Changing a minibinder against a streptococcal chemotaxis protein

The target was a methyl-accepting chemotaxis protein from Streptococcus.

Target sequence: MKLTNLLLFAGAAAASYHLVKNREDITEEVSETSQLLKKAQLSLVNIQANLDYLKNQKETLEDISKDLQYKVKVFNQEAHARLTEIQQIWENPSNNK

Starting binder: SPVLEEVEENVTADTDNLEEVKEKLEVLAEKYASKGGEKIAAILAELIDMLKEIIDFIREAMN

Folding the sequences together gives this model.
């Protein structure tokens, strides 16, 4: 085996190990990110429901509840889109750069 | 009213939970950046900023 072929083999092995290692890390972090975003969405749903109750008891909170509803809607849409984007980027490690 | 106080306490507790989630996402953004995922860290930072703004909004409303 020529020295050139040995260096190419060693380089290919090192690159393959790095790609496998990054995929293992990606799987855990993406799962944790997904769980945390779901927890945020559930907390926001609960807050919205309680603010709607408070709005019915204190009419001055109506504008606050409407503004929160919009912010929650935008956050939910962005969270869904961004999680999908994160999953696609990490499933294709060559695109991470 | 005891019911109104309980509802306000629940909003406060859920907002504190939301801040804890935000802080954990900040740690994750640092982990992504340390593993060569700087683009992912930047994307997640946008969601973290949205959460910060929402948390500040809720706390101001409940003040």
């Amino acid at each position: 085996m020529k020295l050139t072929n040995l260096l190419l083999f060693a380089g290919a092995a090192a690159a393959s190990y790095h790609l496998v290692k990054n995929r293992e890390d990606i799987t855990e972090e993406v799962s944790e990110t997904s769980q945390l975003l779901k927890k945020a969405q559930l907390s926001l749903v609960n807050i919205q429901a309680n603010l709607d109750y408070l709005k019915n008891q204190k009419e001055t909170l109506e504008d606050i509840s409407k503004d929160l509803q919009y912010k929650v809607k935008v956050f939910n849409q962005e969270a869904h889109a961004r999680l999908t984007e994160i999953q696609q980027i990490w499933e294709n490690p060559s695109n991470n750069k | 009213s005891p019911v109104l106080e309980e509802v306000e306490e629940n909003v406060t507790a859920d907002t504190d939970n939301l801040e804890e989630v935000k802080e954990k996402l900040e740690v994750l953004a640092e982990k992504y950046a340390s593993k060569g995922g700087e683009k992912i860290a930047a994307i997640l930072a946008e969601l973290i900023d949205m959460l910060k703004e929402i948390i500040d909004f809720i706390r101001e409303a409940m003040n």

Every structure and binding outcome here was predicted by computation, and none was measured.

The first mutant, V7I, was expected to make little difference, so the starting binder remained the reference, the best design so far. In the binder's first helix, valine and isoleucine both lay against target N50, Y53 and L54. The site apparently had room for an extra carbon but little use for it.

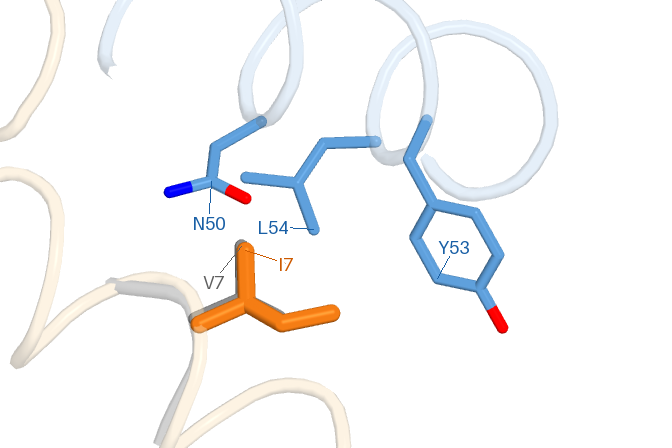
V7I with target N50, Y53 and L54, the old side chain in gray, the new one in orange and target residues in blue. These views use one predicted model apiece and draw its polar contacts as dashes; the description keeps to bonds found in a majority of the models.

N17S with I43V was expected to help, and this mutant became the reference. Binder position 17 only grazed target S43 either way, while position 43, in the second helix, kept target R82, E85 and I86. Contacts appeared elsewhere, including binder Y32 with target I26, but those at the changed positions did not explain the gain.

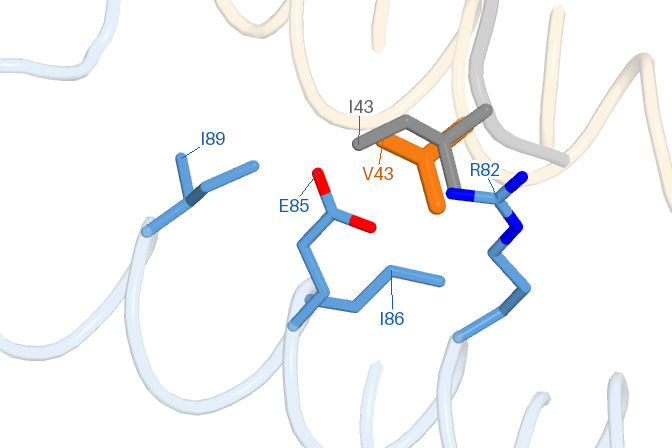
I43V with target R82, E85, I86 and I89.

A33G, in the loop between the binder's helices, was also expected to help and was carried forward. Alanine had no stable partner, and glycine only brushed target K97. Glycine allows backbone angles that alanine disfavors, so it may have let the helices settle differently, which would fit the rearranged contacts of distant binder V3 and L4.

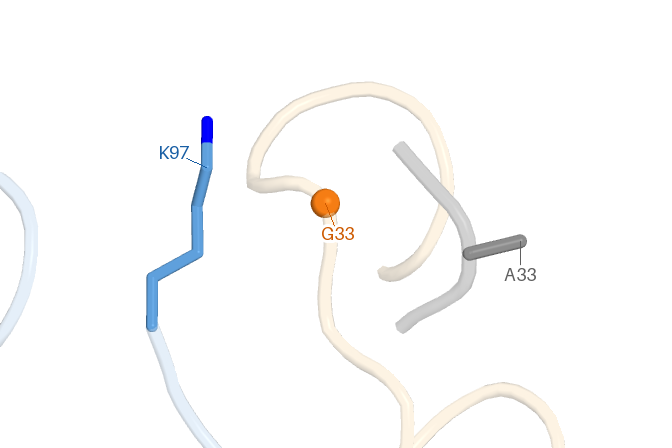
A33G near target K97, with the old binder overlaid on the new pose.

Together, N10K and E53Q were expected neither to help nor to hurt, and were not kept. In the first helix, lysine still touched target N50 but lacked asparagine's hydrogen bond to it. In the second, glutamine gave up glutamate's salt bridge to target K71. Neither polar link seemed essential.

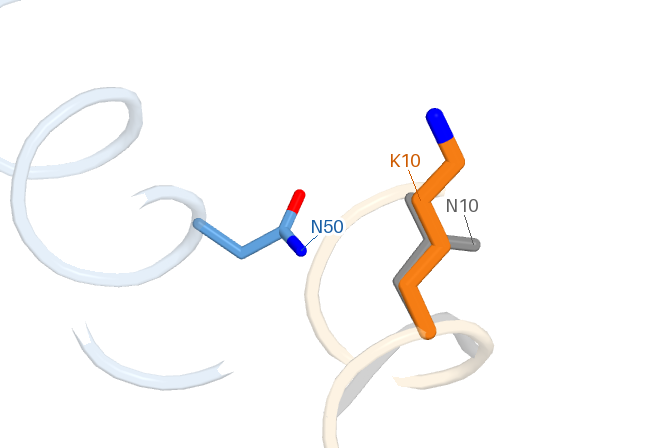
N10K with target N50.

The mutant carrying L47D and E53R was expected to hurt greatly. Binder L47, midway along the second helix, had nestled against target L44, F75, E78 and R82, whereas aspartate only skimmed target K71 and F75. The arginine found no lasting partner, and the binder shifted. Placing a carboxylate in a largely nonpolar site was a likely cost, though the changes were not tested apart.

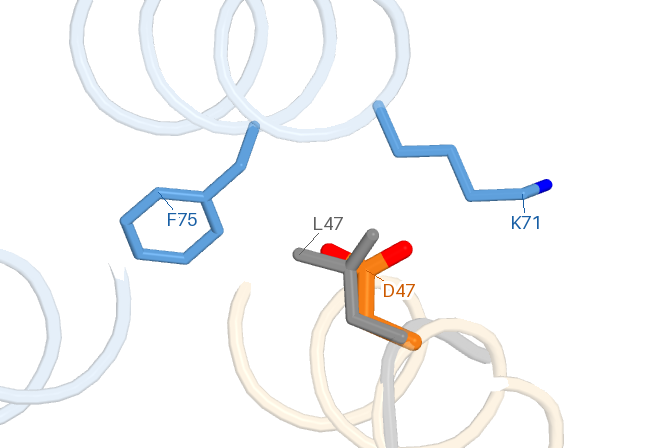
L47D with target K71 and F75, the old binder overlaid on the new pose.

Pairing E53F with I54V was expected to hurt. Binder I54 had filled the space among target L51, K71, V72 and F75, and the shorter valine made only glancing contacts there. Phenylalanine lost the salt bridge to target K71 and gained nothing. Since that bridge had seemed dispensable earlier, looser packing or an exposed aromatic ring was the more plausible cause.

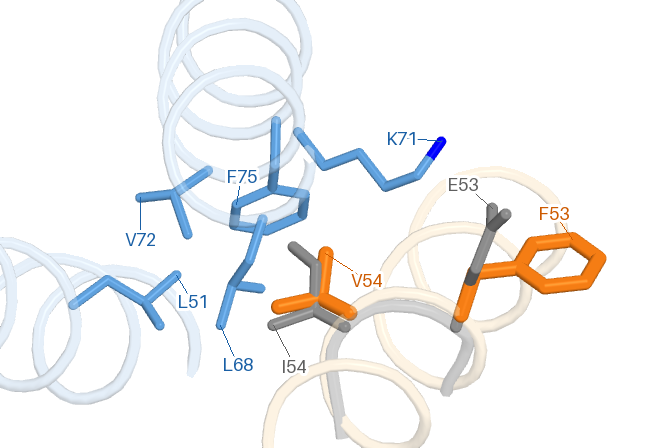
I54V and E53F with target L51, L68, K71, V72 and F75.

S34D and K35Y, where the loop met the second helix, were expected to hurt badly. Serine had hydrogen-bonded to target E29, but aspartate, which shares that residue's negative charge, held no contact. Position 35 went from brushing target N95 to lying on target I26 and E29, with its own hydrogen bond to the latter. Charge repulsion or a rearranged turn may have outweighed those new contacts.

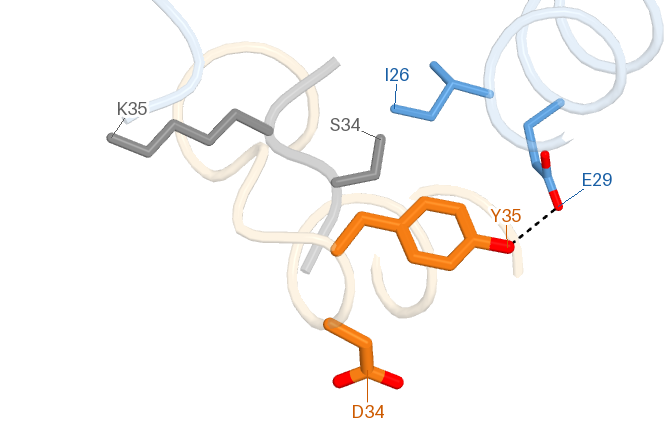
K35Y and S34D with target I26 and E29, the old binder overlaid on the new pose.

Next came Y32W with E53Q, expected to hurt severely. At the end of the first helix, tyrosine had rested on target D25, E28 and E29 and hydrogen-bonded to E28. Tryptophan lost that bond and lay against target I26, E29 and V30, while glutamine let go of target K71. E53Q had been tolerated in another pairing, so suspicion fell mainly on the larger ring.

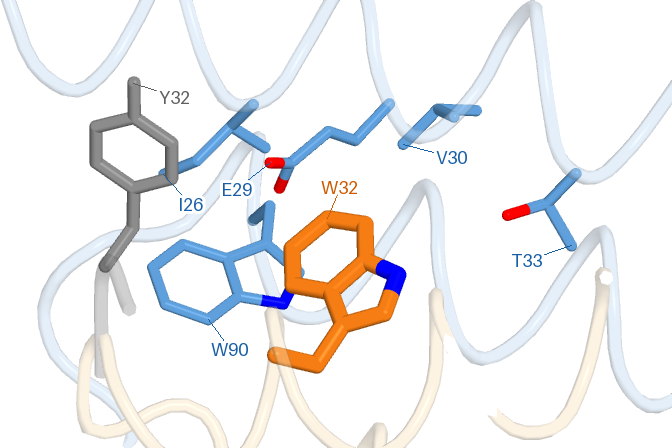
Y32W with target I26, E29, V30, T33 and W90, the old binder overlaid on the new pose.

For D14E with G36K, the expected effect was neutral, and the reference stood. In the first helix, glutamate kept aspartate's contact with target I47 and added hydrogen bonds to target S43 and N46. Lysine traded glycine's backbone hydrogen bond to target N95 for contacts with target I89, W90, N95 and N96, including new hydrogen bonds. The cost of ordering longer, flexible side chains may have cancelled the gains.

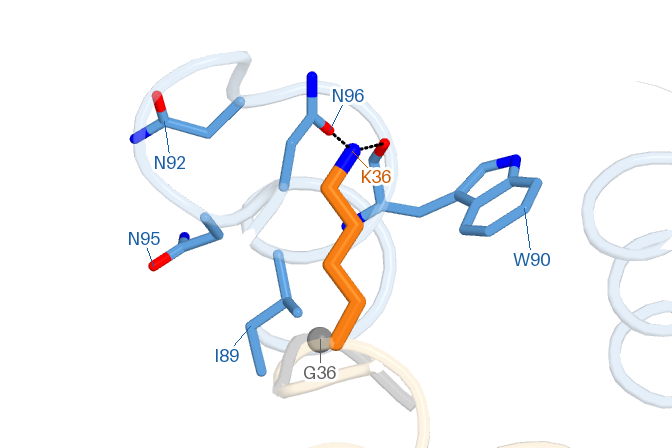
G36K with target I89, W90, N92, N95 and N96.

Y32Q combined with L47I was expected to hurt considerably. Glutamine lost tyrosine's hydrogen bond to target E28 and scarcely reached E29. Isoleucine touched target K71 and F75 but gave up leucine's hold on target L44, E78 and R82. Isoleucine branches closer to the backbone, so shape may have mattered as well as hydrophobicity, although either change could have caused the loss.

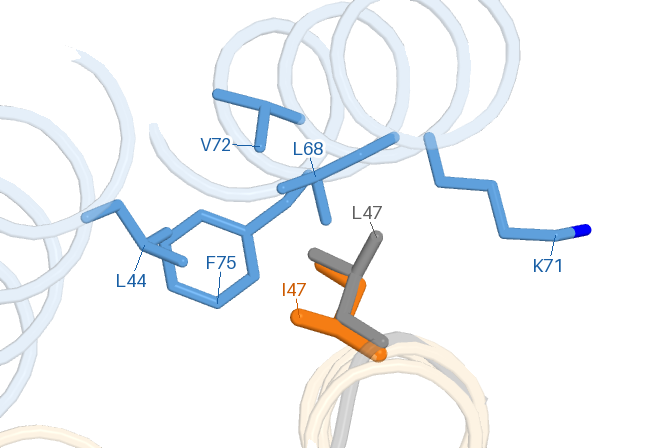
L47I with target L44, L68, K71, V72 and F75, the old binder overlaid on the new pose.

V11K and V43D were expected to hurt greatly, and the binder could no longer be placed reliably. Binder V11 had touched target L51, and binder V43 had touched target R82 and I86. With no trustworthy new contacts to read, the inference was that charges on the nonpolar faces of the helices were too costly to bury.

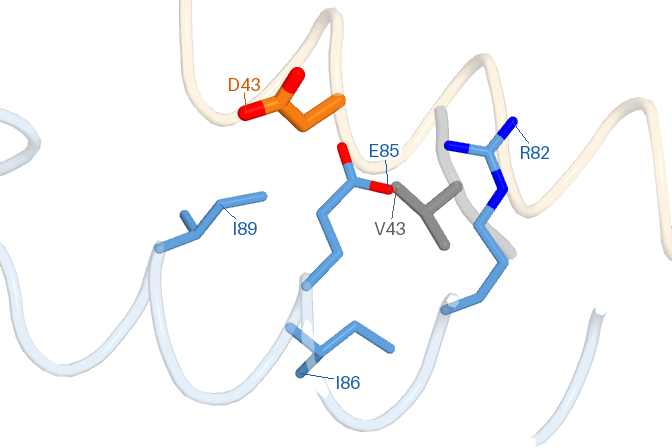
V43D overlaid on the earlier design's pose, with target R82, E85, I86 and I89.

S17N with V43I was expected to help and gave a new reference, differing from the start only by A33G. Position 17 still grazed target S43, while isoleucine added target E85 to valine's contacts with R82 and I86. The opposite changes had been favored before binder G33 was present, so the preference may have depended on the loop. The contacts did not settle the matter.

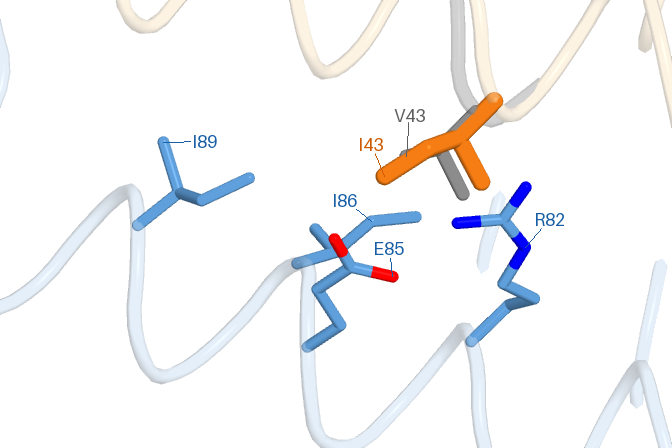
V43I with target R82, E85, I86 and I89.

In the first helix, L4E and K24R were expected to hurt markedly. Leucine had sat among target L54, T60 and I64, of which glutamate kept only L54, and the binder moved. Arginine touched target L36, as lysine had, but lay near the positive charge of target K39. Lost nonpolar packing and repulsion could both have contributed.

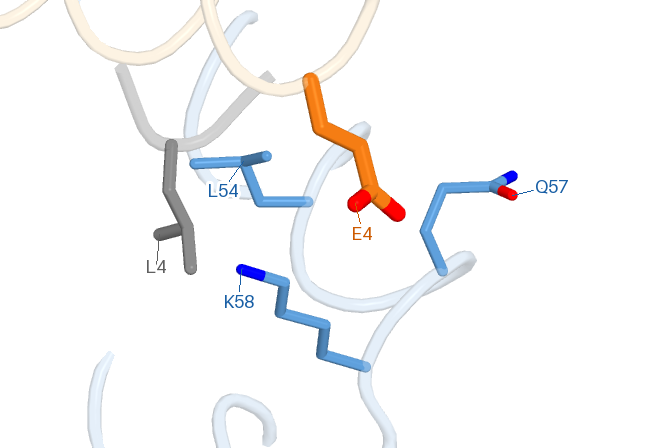
L4E with target L54, Q57 and K58, the old binder overlaid on the new pose.

The mutant with Y32L and I43V was expected to hurt a great deal. Leucine reached target I26 and E29 but could not replace tyrosine's hydrogen bond to target E28. Valine kept target R82 and I86 and lost E85. Because valine had served in earlier references, losing the tyrosine was probably the larger cost.

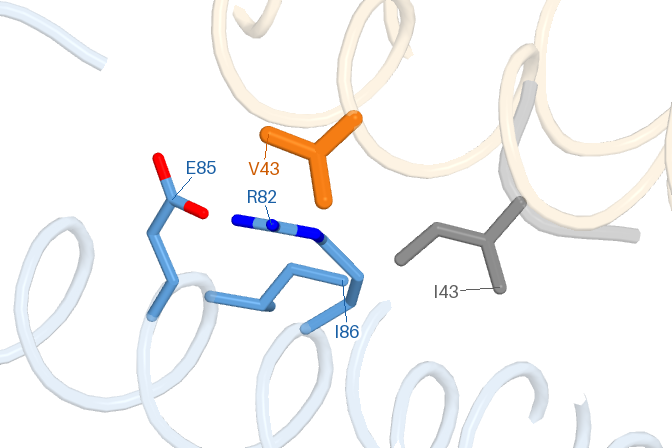
I43V with target R82, E85 and I86, the old binder overlaid on the new pose.

M50R and F57L, both in the second helix, were expected to help and entered the reference. Arginine retained target F75 but dropped methionine's contacts with target V74 and E78. Leucine kept phenylalanine's partners, target L68 and K71, and added D67. Binder E53 lost its salt bridge as well. The smaller leucine may have fitted more easily, but neither change could be credited alone.

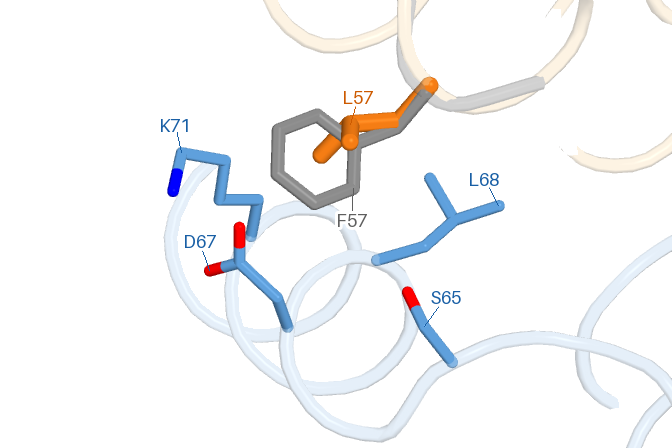
F57L with target S65, D67, L68 and K71.

Introducing L47Y and E53Y was expected to hurt substantially. At binder position 47, tyrosine kept target L44, F75 and R82 but lost E78. At position 53, it made firmer contact with target K71 and a hydrogen bond to D67. Meanwhile binder I54 left target F75, and binder R50 approached the like charge of target R82, suggesting that the added bulk disturbed its neighbors.

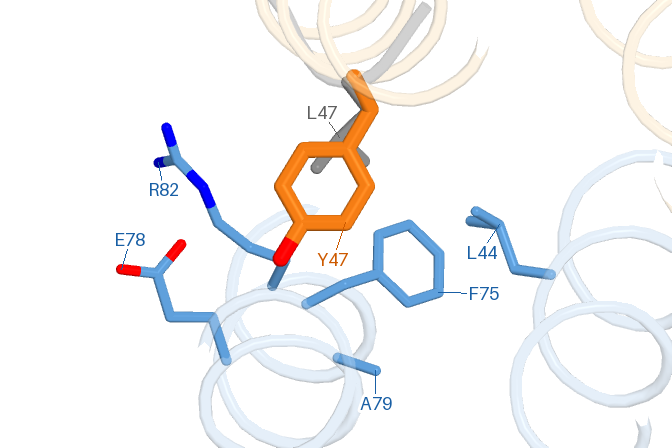
L47Y with target L44, F75, E78, A79 and R82.

Y32F with I40N was expected to hurt heavily. Phenylalanine, lacking the hydroxyl, lost the hydrogen bond to target E28 and lay on target E29 and V30. Early in the second helix, isoleucine had fitted among target L37, I86, I89 and W90, while the polar asparagine held only I86. Either loss might have accounted for the result.

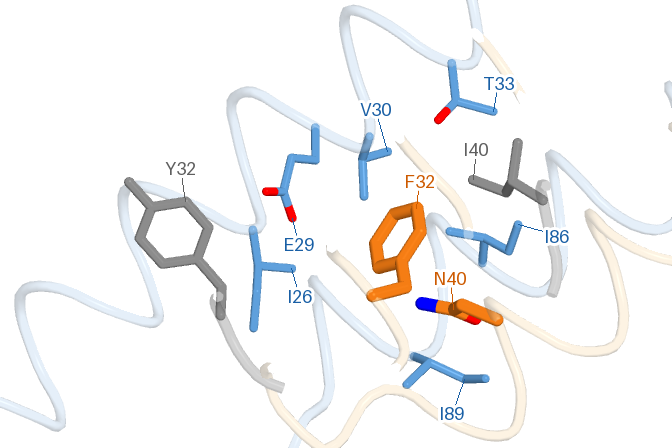
Y32F and I40N with target I26, E29, V30, T33, I86 and I89, the old binder overlaid on the new pose.

D14Y alone was expected to hurt greatly, leaving no dependable model of the complex. Aspartate had lain against target S43 and I47. Glutamate had been tolerated here alongside G36K, so the likely problem was the bulky ring or the missing negative charge.

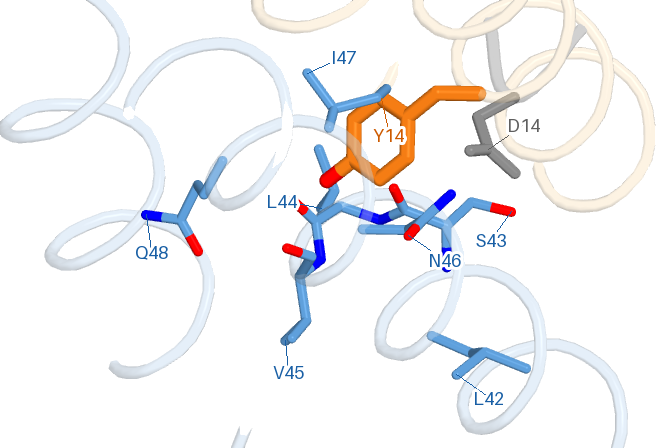
D14Y overlaid on the earlier design's pose, with target L42, S43, L44, V45, N46, I47 and Q48.

The best design carried A33G, M50R and F57L. It was predicted to bind far better than the starting binder, and its interface was modelled with confidence.

Final binder: SPVLEEVEENVTADTDNLEEVKEKLEVLAEKYGSKGGEKIAAILAELIDRLKEIIDLIREAMN

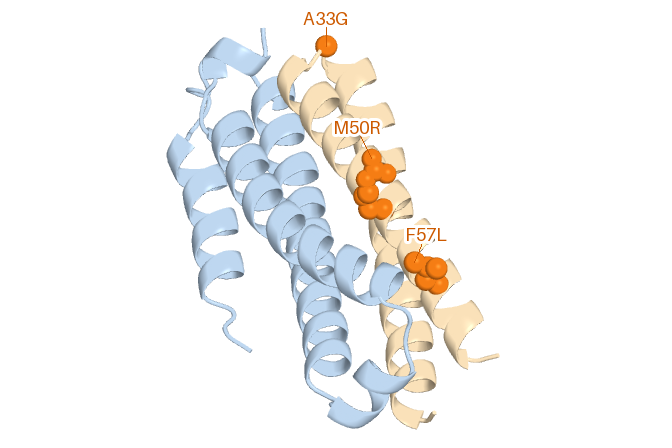
The final complex, with the target pale blue, the binder pale orange and side chains that differ from the start as orange spheres.

Overall, the predictions favored two helices presenting closely fitted nonpolar side chains. On the binder's second helix, that meant isoleucine at 40 against target L37, I86, I89 and W90, isoleucine or valine at 43 against target I86, and leucine at 47 and isoleucine at 54 around target F75. On the first, it meant leucine at 4 near target L54 and I64, an acidic residue at 14, and tyrosine at 32 bonding to target E28. The favored loop had glycine at 33 and serine at 34, the latter bonding to target E29, while arginine at 50 and leucine at 57 were favored as a pair.

The predictions disfavored mutants that put charged or polar groups at binder positions 4, 11, 40, 43 or 47, reshaped L47, shortened I54, replaced Y32, combined S34D with K35Y, or placed tyrosine at 14. Most of these preferences came from paired changes and so remained inferences about single positions. Extra hydrogen bonds did not by themselves bring better predicted binding.